Residue swaps in a nanobody against a GIY-YIG domain protein

The target is a GIY-YIG domain-containing protein from Bacteria.

Target sequence: MFYEEEKNLNAQFQKVKDNFFETLKEKMPFFHKGMWYLYVLKLEYDYIYVGITSNPRKRIKNHFFGNSAKITQKFMPLEVLDIIECRPVRAEPEQIEDNVTEHLFNSYGRDNVFGGKYCNTKK

Starting nanobody: QVQLQESGGGLVQAGGSLRLSCAASGSSIRLPAMGWYRQAPGKQRELVAHSVFSSLTYYADSVKGRFTISRDNAKNTVYLQMNSLKPEDTAVYYCNAIDFAAGPPPEDYWGQGTQVTVSS

Structure prediction before any mutation:
């Protein structure tokens, strides 16, 4: 794997870390306790990660700065693509996460999208 | 309840351009996925272009480089700029939007379609 991209990705990742809270505020100008938030991250190699959480600031911070998930430890998160407040849950949060991940398969291919029960890192 | 209204279809000569628009109205929900499908006579409906979340786009191979999808999220509107049109682009074009925050399955919304006809 040739890593002129890896040097550029490390620089891009550092910029995201430096501006993390401003970026998060732009993507989520509000927060309501008791609500679920669907979030989508762009990772290295244009991989997509889909997650759901009731605490988006902490959970997304852990993806970028900590040990949140094996896939985001293996492929560095580069961008928060979106944060979406879910309506009051008609289904379990895991079902929403799985359904969004499955919808993205149609556009981006199963090998390029991770989320819910589709977090296998043996790609 | 969300309703989608397409506009911008019509008759155009090969090599020409058209811009399709699709505005979402109804409840004030954010639609993270909006896009365009098309169906030619006697063929199955196919995905043309999809705009998902703020920066993810997808194009069918047959339209890459000629069509551009864009969004105005403040207006809940998606656009399809179609350049270098060919007779094989002739079809009914349908706007689609997906509400991922709805229960399983996610809620799909469809427009009524707009005819694009490209004459040789």
């Amino acid at each position: 794997m040739f890593y002129e991209e890896e040097k550029n990705l490390n620089a891009q990742f550092q910029k995201v870390k430096d501006n993390f809270f401003e970026t998060l505020k732009e993507k989520m100008p509000f927060f309501h306790k008791g609500m679920w938030y669907l979030y989508v991250l762009k990772l290295e190699y244009d991989y997509i990660y889909v997650g759901i959480t009731s605490n988006p600031r902490k959970r997304i911070k852990n993806h970028f700065f900590g040990n949140s998930a094996k896939i985001t430890q293996k492929f560095m998160p580069l961008e928060v693509l979106d944060i979406i407040e879910c309506r009051p849950v008609r289904a379990e949060p895991e079902q929403i996460e799985d359904n969004v991940t499955e919808h993205l398969f149609n556009s981006y291919g199963r090998d390029n999208v991770f989320g819910g029960k589709y977090c296998n890192t043996k790609k | 309840q969300v309703q989608l209204q397409e506009s911008g279809g019509g008759l155009v000569q090969a090599g020409g351009s058209l811009r399709l628009s699709c505005a979402a109205s109804g409840s004030s929900i954010r639609l993270p996925a909006m896009g365009w499908y098309r169906q030619a006579p006697g063929k199955q409906r196919e995905l043309v272009a999809h705009s998902v979340f703020s920066s993810l786009t997808y194009y069918a191979d047959s339209v890459k480089g000629r069509f551009t999808i864009s969004r105005d999220n403040a207006k809940n509107t998606v656009y399809l700029q179609m350049n270098s049109l060919k007779p094989e682009d002739t079809a009914v074009y349908y706007c689609n939007a997906i509400d991922f925050a709805a229960g399983p399955p996610p809620e799909d919304y469809w427009g009524q379609g707009t005819q694009v006809t490209v004459s040789s």

Every structure and every outcome described here is computed from modelled complexes of the two proteins; none is measured.

What happens if a flexible glycine in the binder's third binding loop, CDR3, becomes a polar asparagine? The first trial makes the swap G103N, counting residues straight along the chain, as all numbers here do. In the starting design, G103 only grazes the target's R90. The predicted effect is neutral, so the starting design remains the current lead. N103 finds no lasting partner on the target, and the neighbouring binder residue P104 loses its packing against the target's A91. A polar side chain with nothing to pair with probably adds little here.

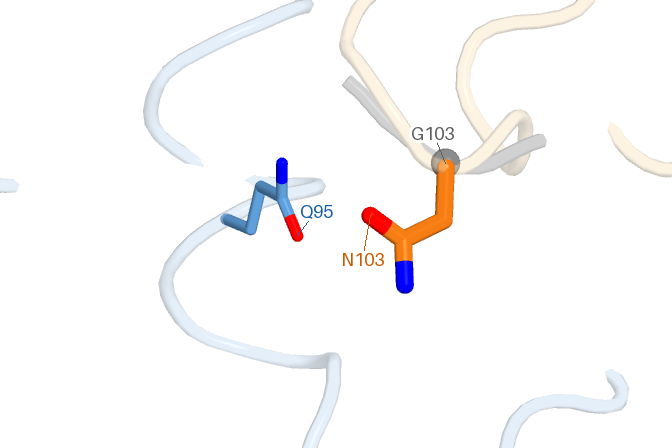
Close-up of G103N near the target's Q95, with the old side chain in gray, the new one in orange and the target's residues in blue. Each close-up shows one of several predicted models, with close polar atoms joined by dashes; the description keeps to bonds found in a majority of the models.

Does the neighbouring proline matter? The next trial tests P104T in CDR3, where P104 packs against the target's A91 and Q95. The score barely moves, and the current lead stays. T104 makes only light contact with the target's Q95 and N99, and the binder's L56, over in CDR2, no longer packs against I48. The proline's contacts seem to be worth little overall, perhaps because they lie at the margin of the interface.

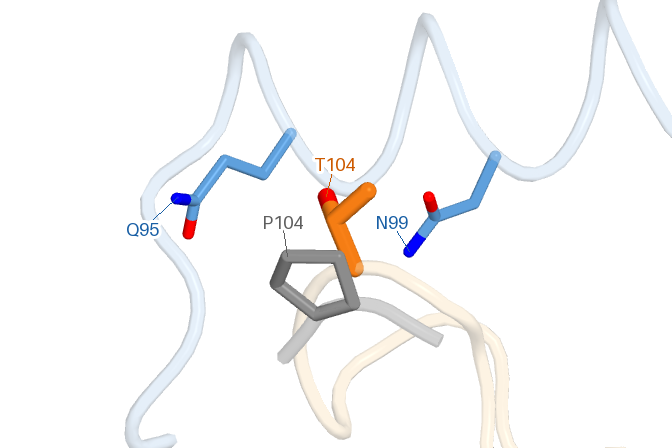
Close-up of P104T with the target's Q95 and N99.

Can a larger aromatic ring replace a leucine in CDR2 while the CDR3 glycine gains a greasy side chain? This trial pairs L56F with G103I. L56 packs against the target's I48, L81 and Y108, while G103 just brushes R90. The pair is computed to be unfavorable, and the current lead is kept. The model gives no trustworthy placement for either new side chain, so the contacts cannot explain the loss or say which swap is responsible.

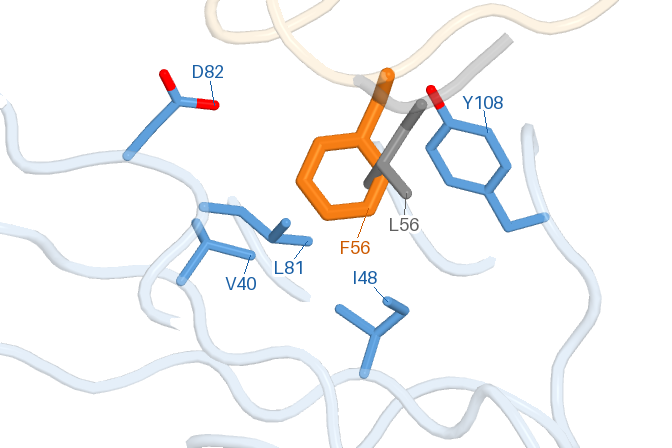
Close-up of L56F with the target's V40, I48, L81, D82 and Y108.

Will a flexible methionine do the work of a phenylalanine? Here F100M is combined with D108Y, both in CDR3. F100 packs against the target's V100 and H103, and D108 has no lasting contact. Predicted affinity stays about level, so neither swap is carried forward. M100 packs against the same two target residues, while Y108 of the binder adds only a light touch on H103. The binder's P106 loses its packing against N99. Methionine is also large and hydrophobic, which may be why it keeps the contacts of F100.

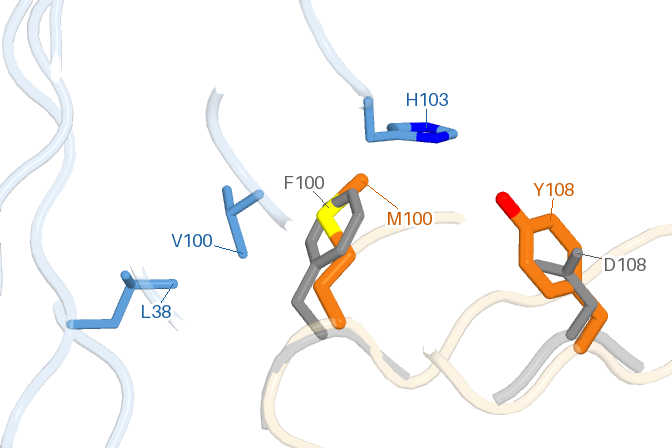
Close-up of F100M and D108Y with the target's L38, V100 and H103.

How much does a tyrosine's hydroxyl group contribute at the edge of CDR2? Trial five makes Y58F, removing that group from a residue that packs against the target's S107. The modelled interaction gets neither stronger nor weaker, and the current lead stands. F58 still packs against S107. The hydroxyl is probably not doing much at this spot.

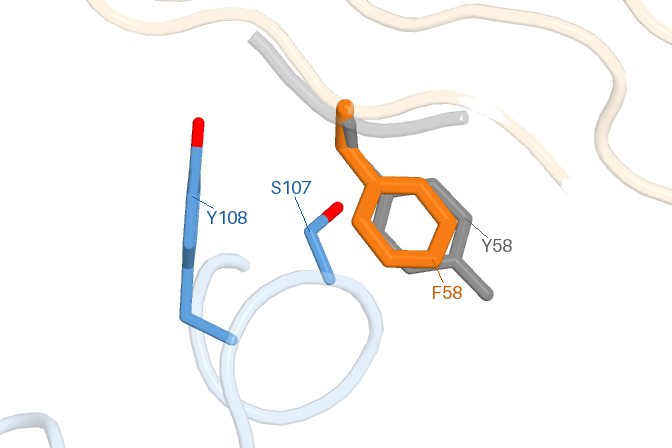
Close-up of Y58F with the target's S107 and Y108.

What if an acidic side chain is shortened while the glycine beside the loop's prolines becomes leucine? The swaps are G103L and E107D, both in CDR3. E107 forms salt bridges with the target's R87 and R90; G103 makes slight contact with R90. By the score the pair is on a par with the current lead, which is retained. D107 reaches no lasting partner, L103 lightly touches the target's N99, and P106 stops packing against N99. Aspartate's shorter side chain may be why the salt bridges disappear. Their loss is not costly in this pair, though L103 could be masking a cost.

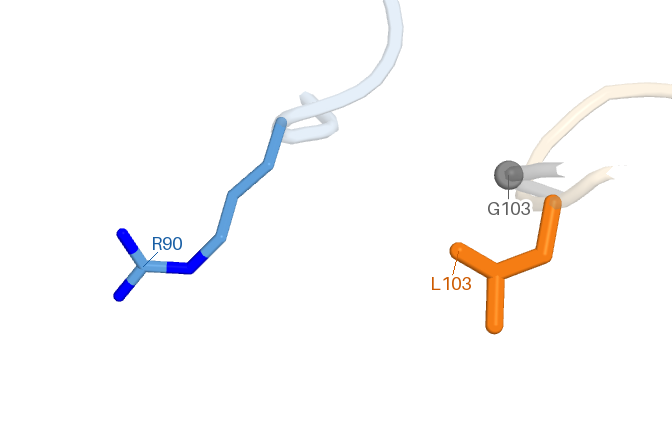
Close-up of G103L with the target's R90.

Can two hydrophobic positions in different loops be recut together? This trial joins P32F in CDR1 with F100L in CDR3. P32 packs against the target's I84, and F100 against V100 and H103. The pair is superior by the score and becomes the current lead. L100 keeps both of the old contacts, packs against N99 as well, and its backbone hydrogen-bonds to N99. F32 has no lasting contact. Elsewhere, the binder's A101 gains a backbone-to-backbone hydrogen bond with A91 and packing on I96, while L56 trades I48 for V40 and P104 loses A91. The extra contacts around L100 may help, but the two swaps were never separated, so neither can claim the gain.

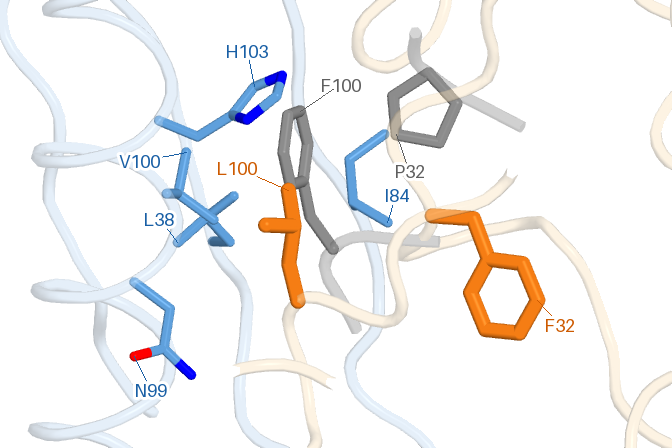
Close-up of F100L and P32F with the target's L38, I84, N99, V100 and H103.

Must the large CDR2 phenylalanine be aromatic? The question is put by F53I. In the current lead, F53 packs against the target's L38, V40, D82, I84 and V100. The predicted effect is close to nil, and F53 stays. I53 still packs against V40, D82 and I84, but loses L38 and V100, and the binder's S55 loses its hydrogen bonds to D82. V52 gains packing on H103 and L56 on L81. Isoleucine is smaller but still hydrophobic, which may be enough to hold the core of this contact.

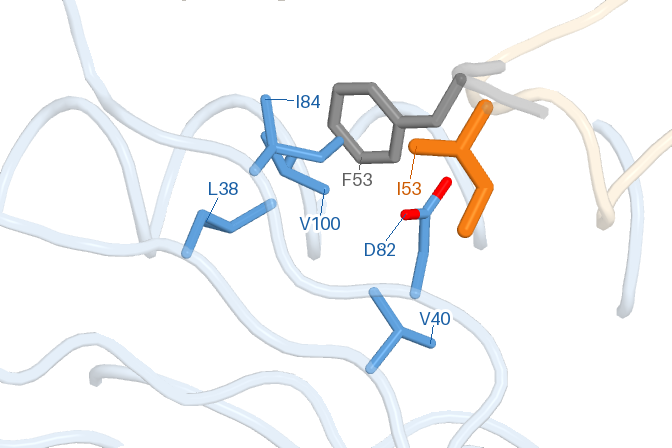
Close-up of F53I with the target's L38, V40, D82, I84 and V100.

How much side chain does position 100 need? L100A trims the CDR3 leucine that packs against the target's N99, V100 and H103 and whose backbone hydrogen-bonds to N99. Predicted affinity decreases sharply, and L100 is kept. The model no longer places A100 with confidence, so the lost contacts cannot be listed. The likeliest reason is size: alanine is too small to fill the space that leucine, methionine or phenylalanine can occupy.

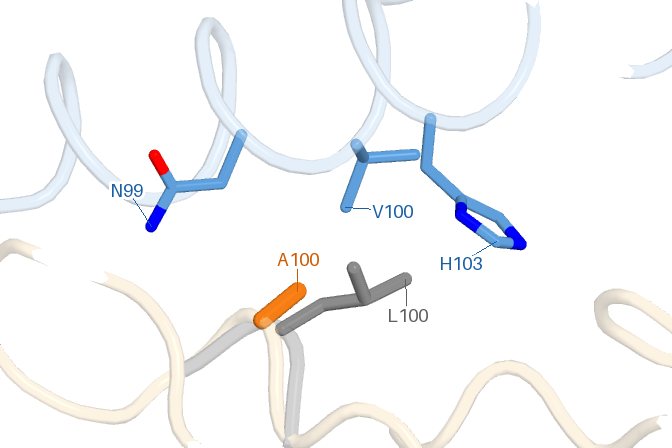
Close-up of L100A with the target's N99, V100 and H103.

Is a big ring needed at position 58 at all? Y58N puts a small polar side chain in CDR2, where Y58 now only skims the target's S107. The swap is computed to be favorable, and it joins the current lead. N58 lightly touches both S107 and Y108. So small a change in contacts does not really explain the gain.

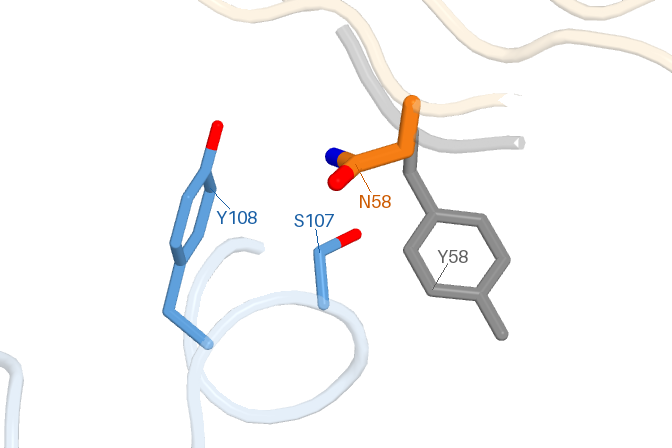
Close-up of Y58N with the target's S107 and Y108.

What do a proline in CDR1 and a negative charge in CDR2 do? L31P and F53E are tried together. L31 packs against the target's I84 and C86, and F53 against L38, V40, D82, I84 and V100. The modelled interaction gets much weaker, and the current lead is unchanged. Neither new side chain has a reliable position. Glutamate would bring a negative charge to a largely hydrophobic patch that also holds the acidic D82, a plausible penalty, but the proline may be just as much at fault.

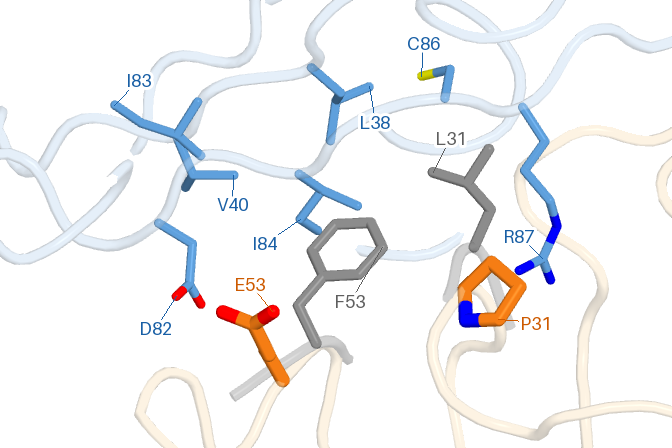
Close-up of F53E and L31P with the target's L38, V40, D82, I83, I84, C86 and R87.

Could a proline serve at position 53 instead, with a hydroxyl added at position 32? F32Y in CDR1 is paired with F53P in CDR2. F32 lightly meets the target's R90, and F53 has the same broad packing as before. The pair is inferior by the score, so both phenylalanines stay. Y32 touches R90 just as lightly, whereas P53 packs only against I84 and V100. R30 of the binder also lets go of I84, although V52 gains H103, L56 gains I48 and the backbone of T57 hydrogen-bonds to Y108. Proline's smaller surface may cost more than these gains return, though F32Y cannot be ruled out as a contributor.

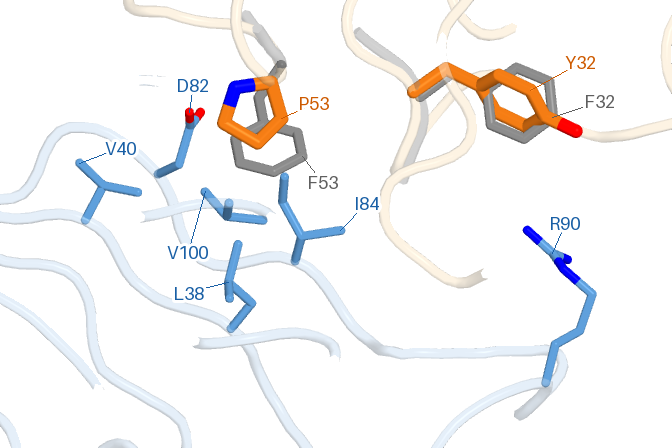
Close-up of F53P and F32Y with the target's L38, V40, D82, I84, R90 and V100.

Can a hydrogen bond in CDR1 be given up while a CDR3 proline turns polar? The swaps are S27G and P106T. S27 hydrogen-bonds to the target's R90, and P106 packs against N99. The predicted outcome is a draw, and the current lead holds. G27 has no lasting contact, as expected of a residue without a side chain, while T106 still packs against N99. The bond to R90 does not appear decisive, though the pairing leaves some doubt.

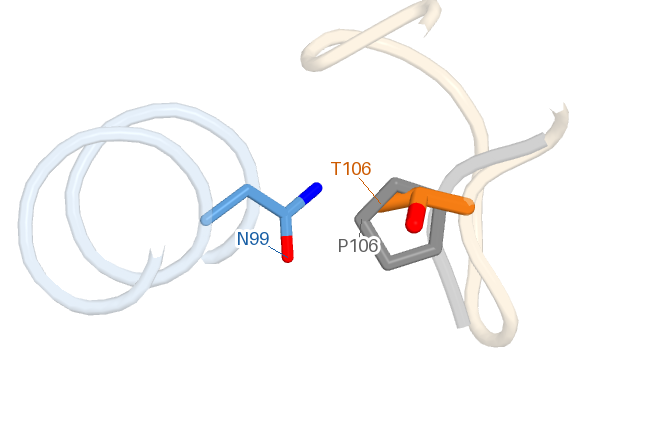
Close-up of P106T with the target's N99.

Is the arginine in CDR1 an asset? R30S removes a side chain that packs against the target's I84 but sits close to the positively charged R87. Predicted affinity hardly shifts, so R30 remains. S30 makes only light contact with I84, E85 and R87. Losing the packing may be balanced by relief from two like charges.

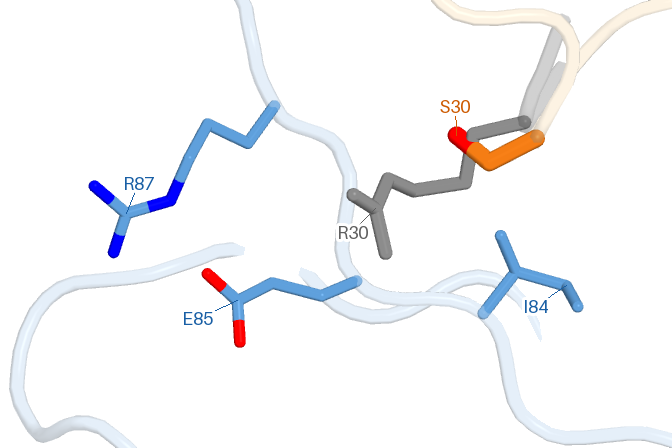
Close-up of R30S with the target's I84, E85 and R87.

Will a slightly smaller CDR1 side chain do, alongside a long positive one in CDR2? L31V is combined with N58R. L31 packs against the target's I84 and C86; N58 grazes S107 and Y108. The predicted effect is strongly negative, and the current lead is kept. R58 does gain packing on S107 and a hydrogen bond to its backbone, but V31 only skims L38, I84, C86, I96 and V100. R30 loses I84, and S54 loses its backbone hydrogen bond to D82. Valine's smaller size may loosen the CDR1 packing, but the blame cannot be divided between the swaps.

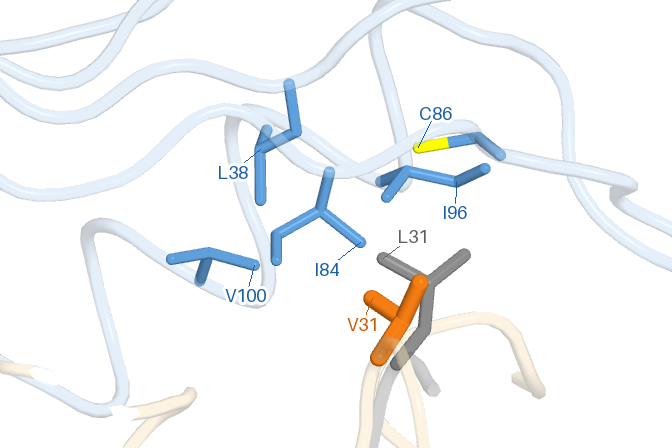
Close-up of L31V with the target's L38, I84, C86, I96 and V100.

The overall best is therefore the starting nanobody with P32F, F100L and Y58N, predicted to be far better than the start, with moderate confidence in its modelled interface.

Final nanobody: QVQLQESGGGLVQAGGSLRLSCAASGSSIRLFAMGWYRQAPGKQRELVAHSVFSSLTNYADSVKGRFTISRDNAKNTVYLQMNSLKPEDTAVYYCNAIDLAAGPPPEDYWGQGTQVTVSS

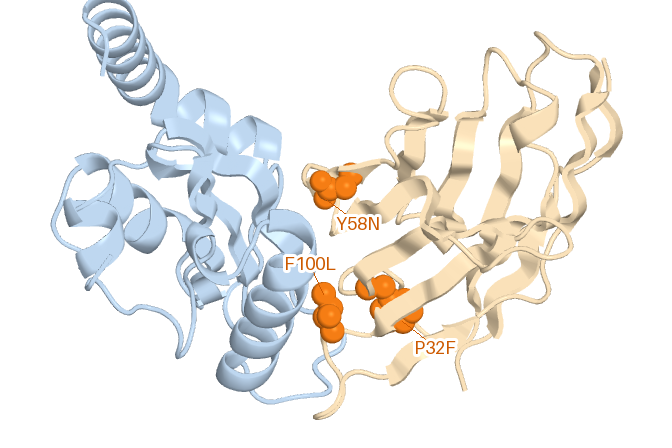
The whole final complex, with the target in pale blue, the binder in pale orange and the side chains that differ from the start as orange spheres.

What does this target want from a binder? The predictions favor a hydrophobic centre shared by three loops. At position 100, a sizeable hydrophobic side chain should meet the target's V100 and H103; leucine is in the best design, and alanine is the clearest thing to avoid. At position 53, phenylalanine covers L38, V40, D82, I84 and V100, and isoleucine is tolerated. Glutamate and proline there appear only in losing pairs, so they are best treated with caution. Leucine at 31, against I84 and C86, looks worth keeping, since both pairs that replace it fall far behind, though neither isolates it. Leucine at 56 deserves similar, weaker caution.

Around this centre the needs are looser. Asparagine is favored at 58, phenylalanine there is neutral, and arginine appears only in a losing pair. Phenylalanine at 32 arrived with F100L, so its own value is unknown. Positions 30 and 104 each accept a polar replacement at little predicted cost, and 27, 106 and 107 seem similarly forgiving, though they were changed only in pairs. On these predictions, filling the hydrophobic centre matters more than preserving every polar contact at the rim.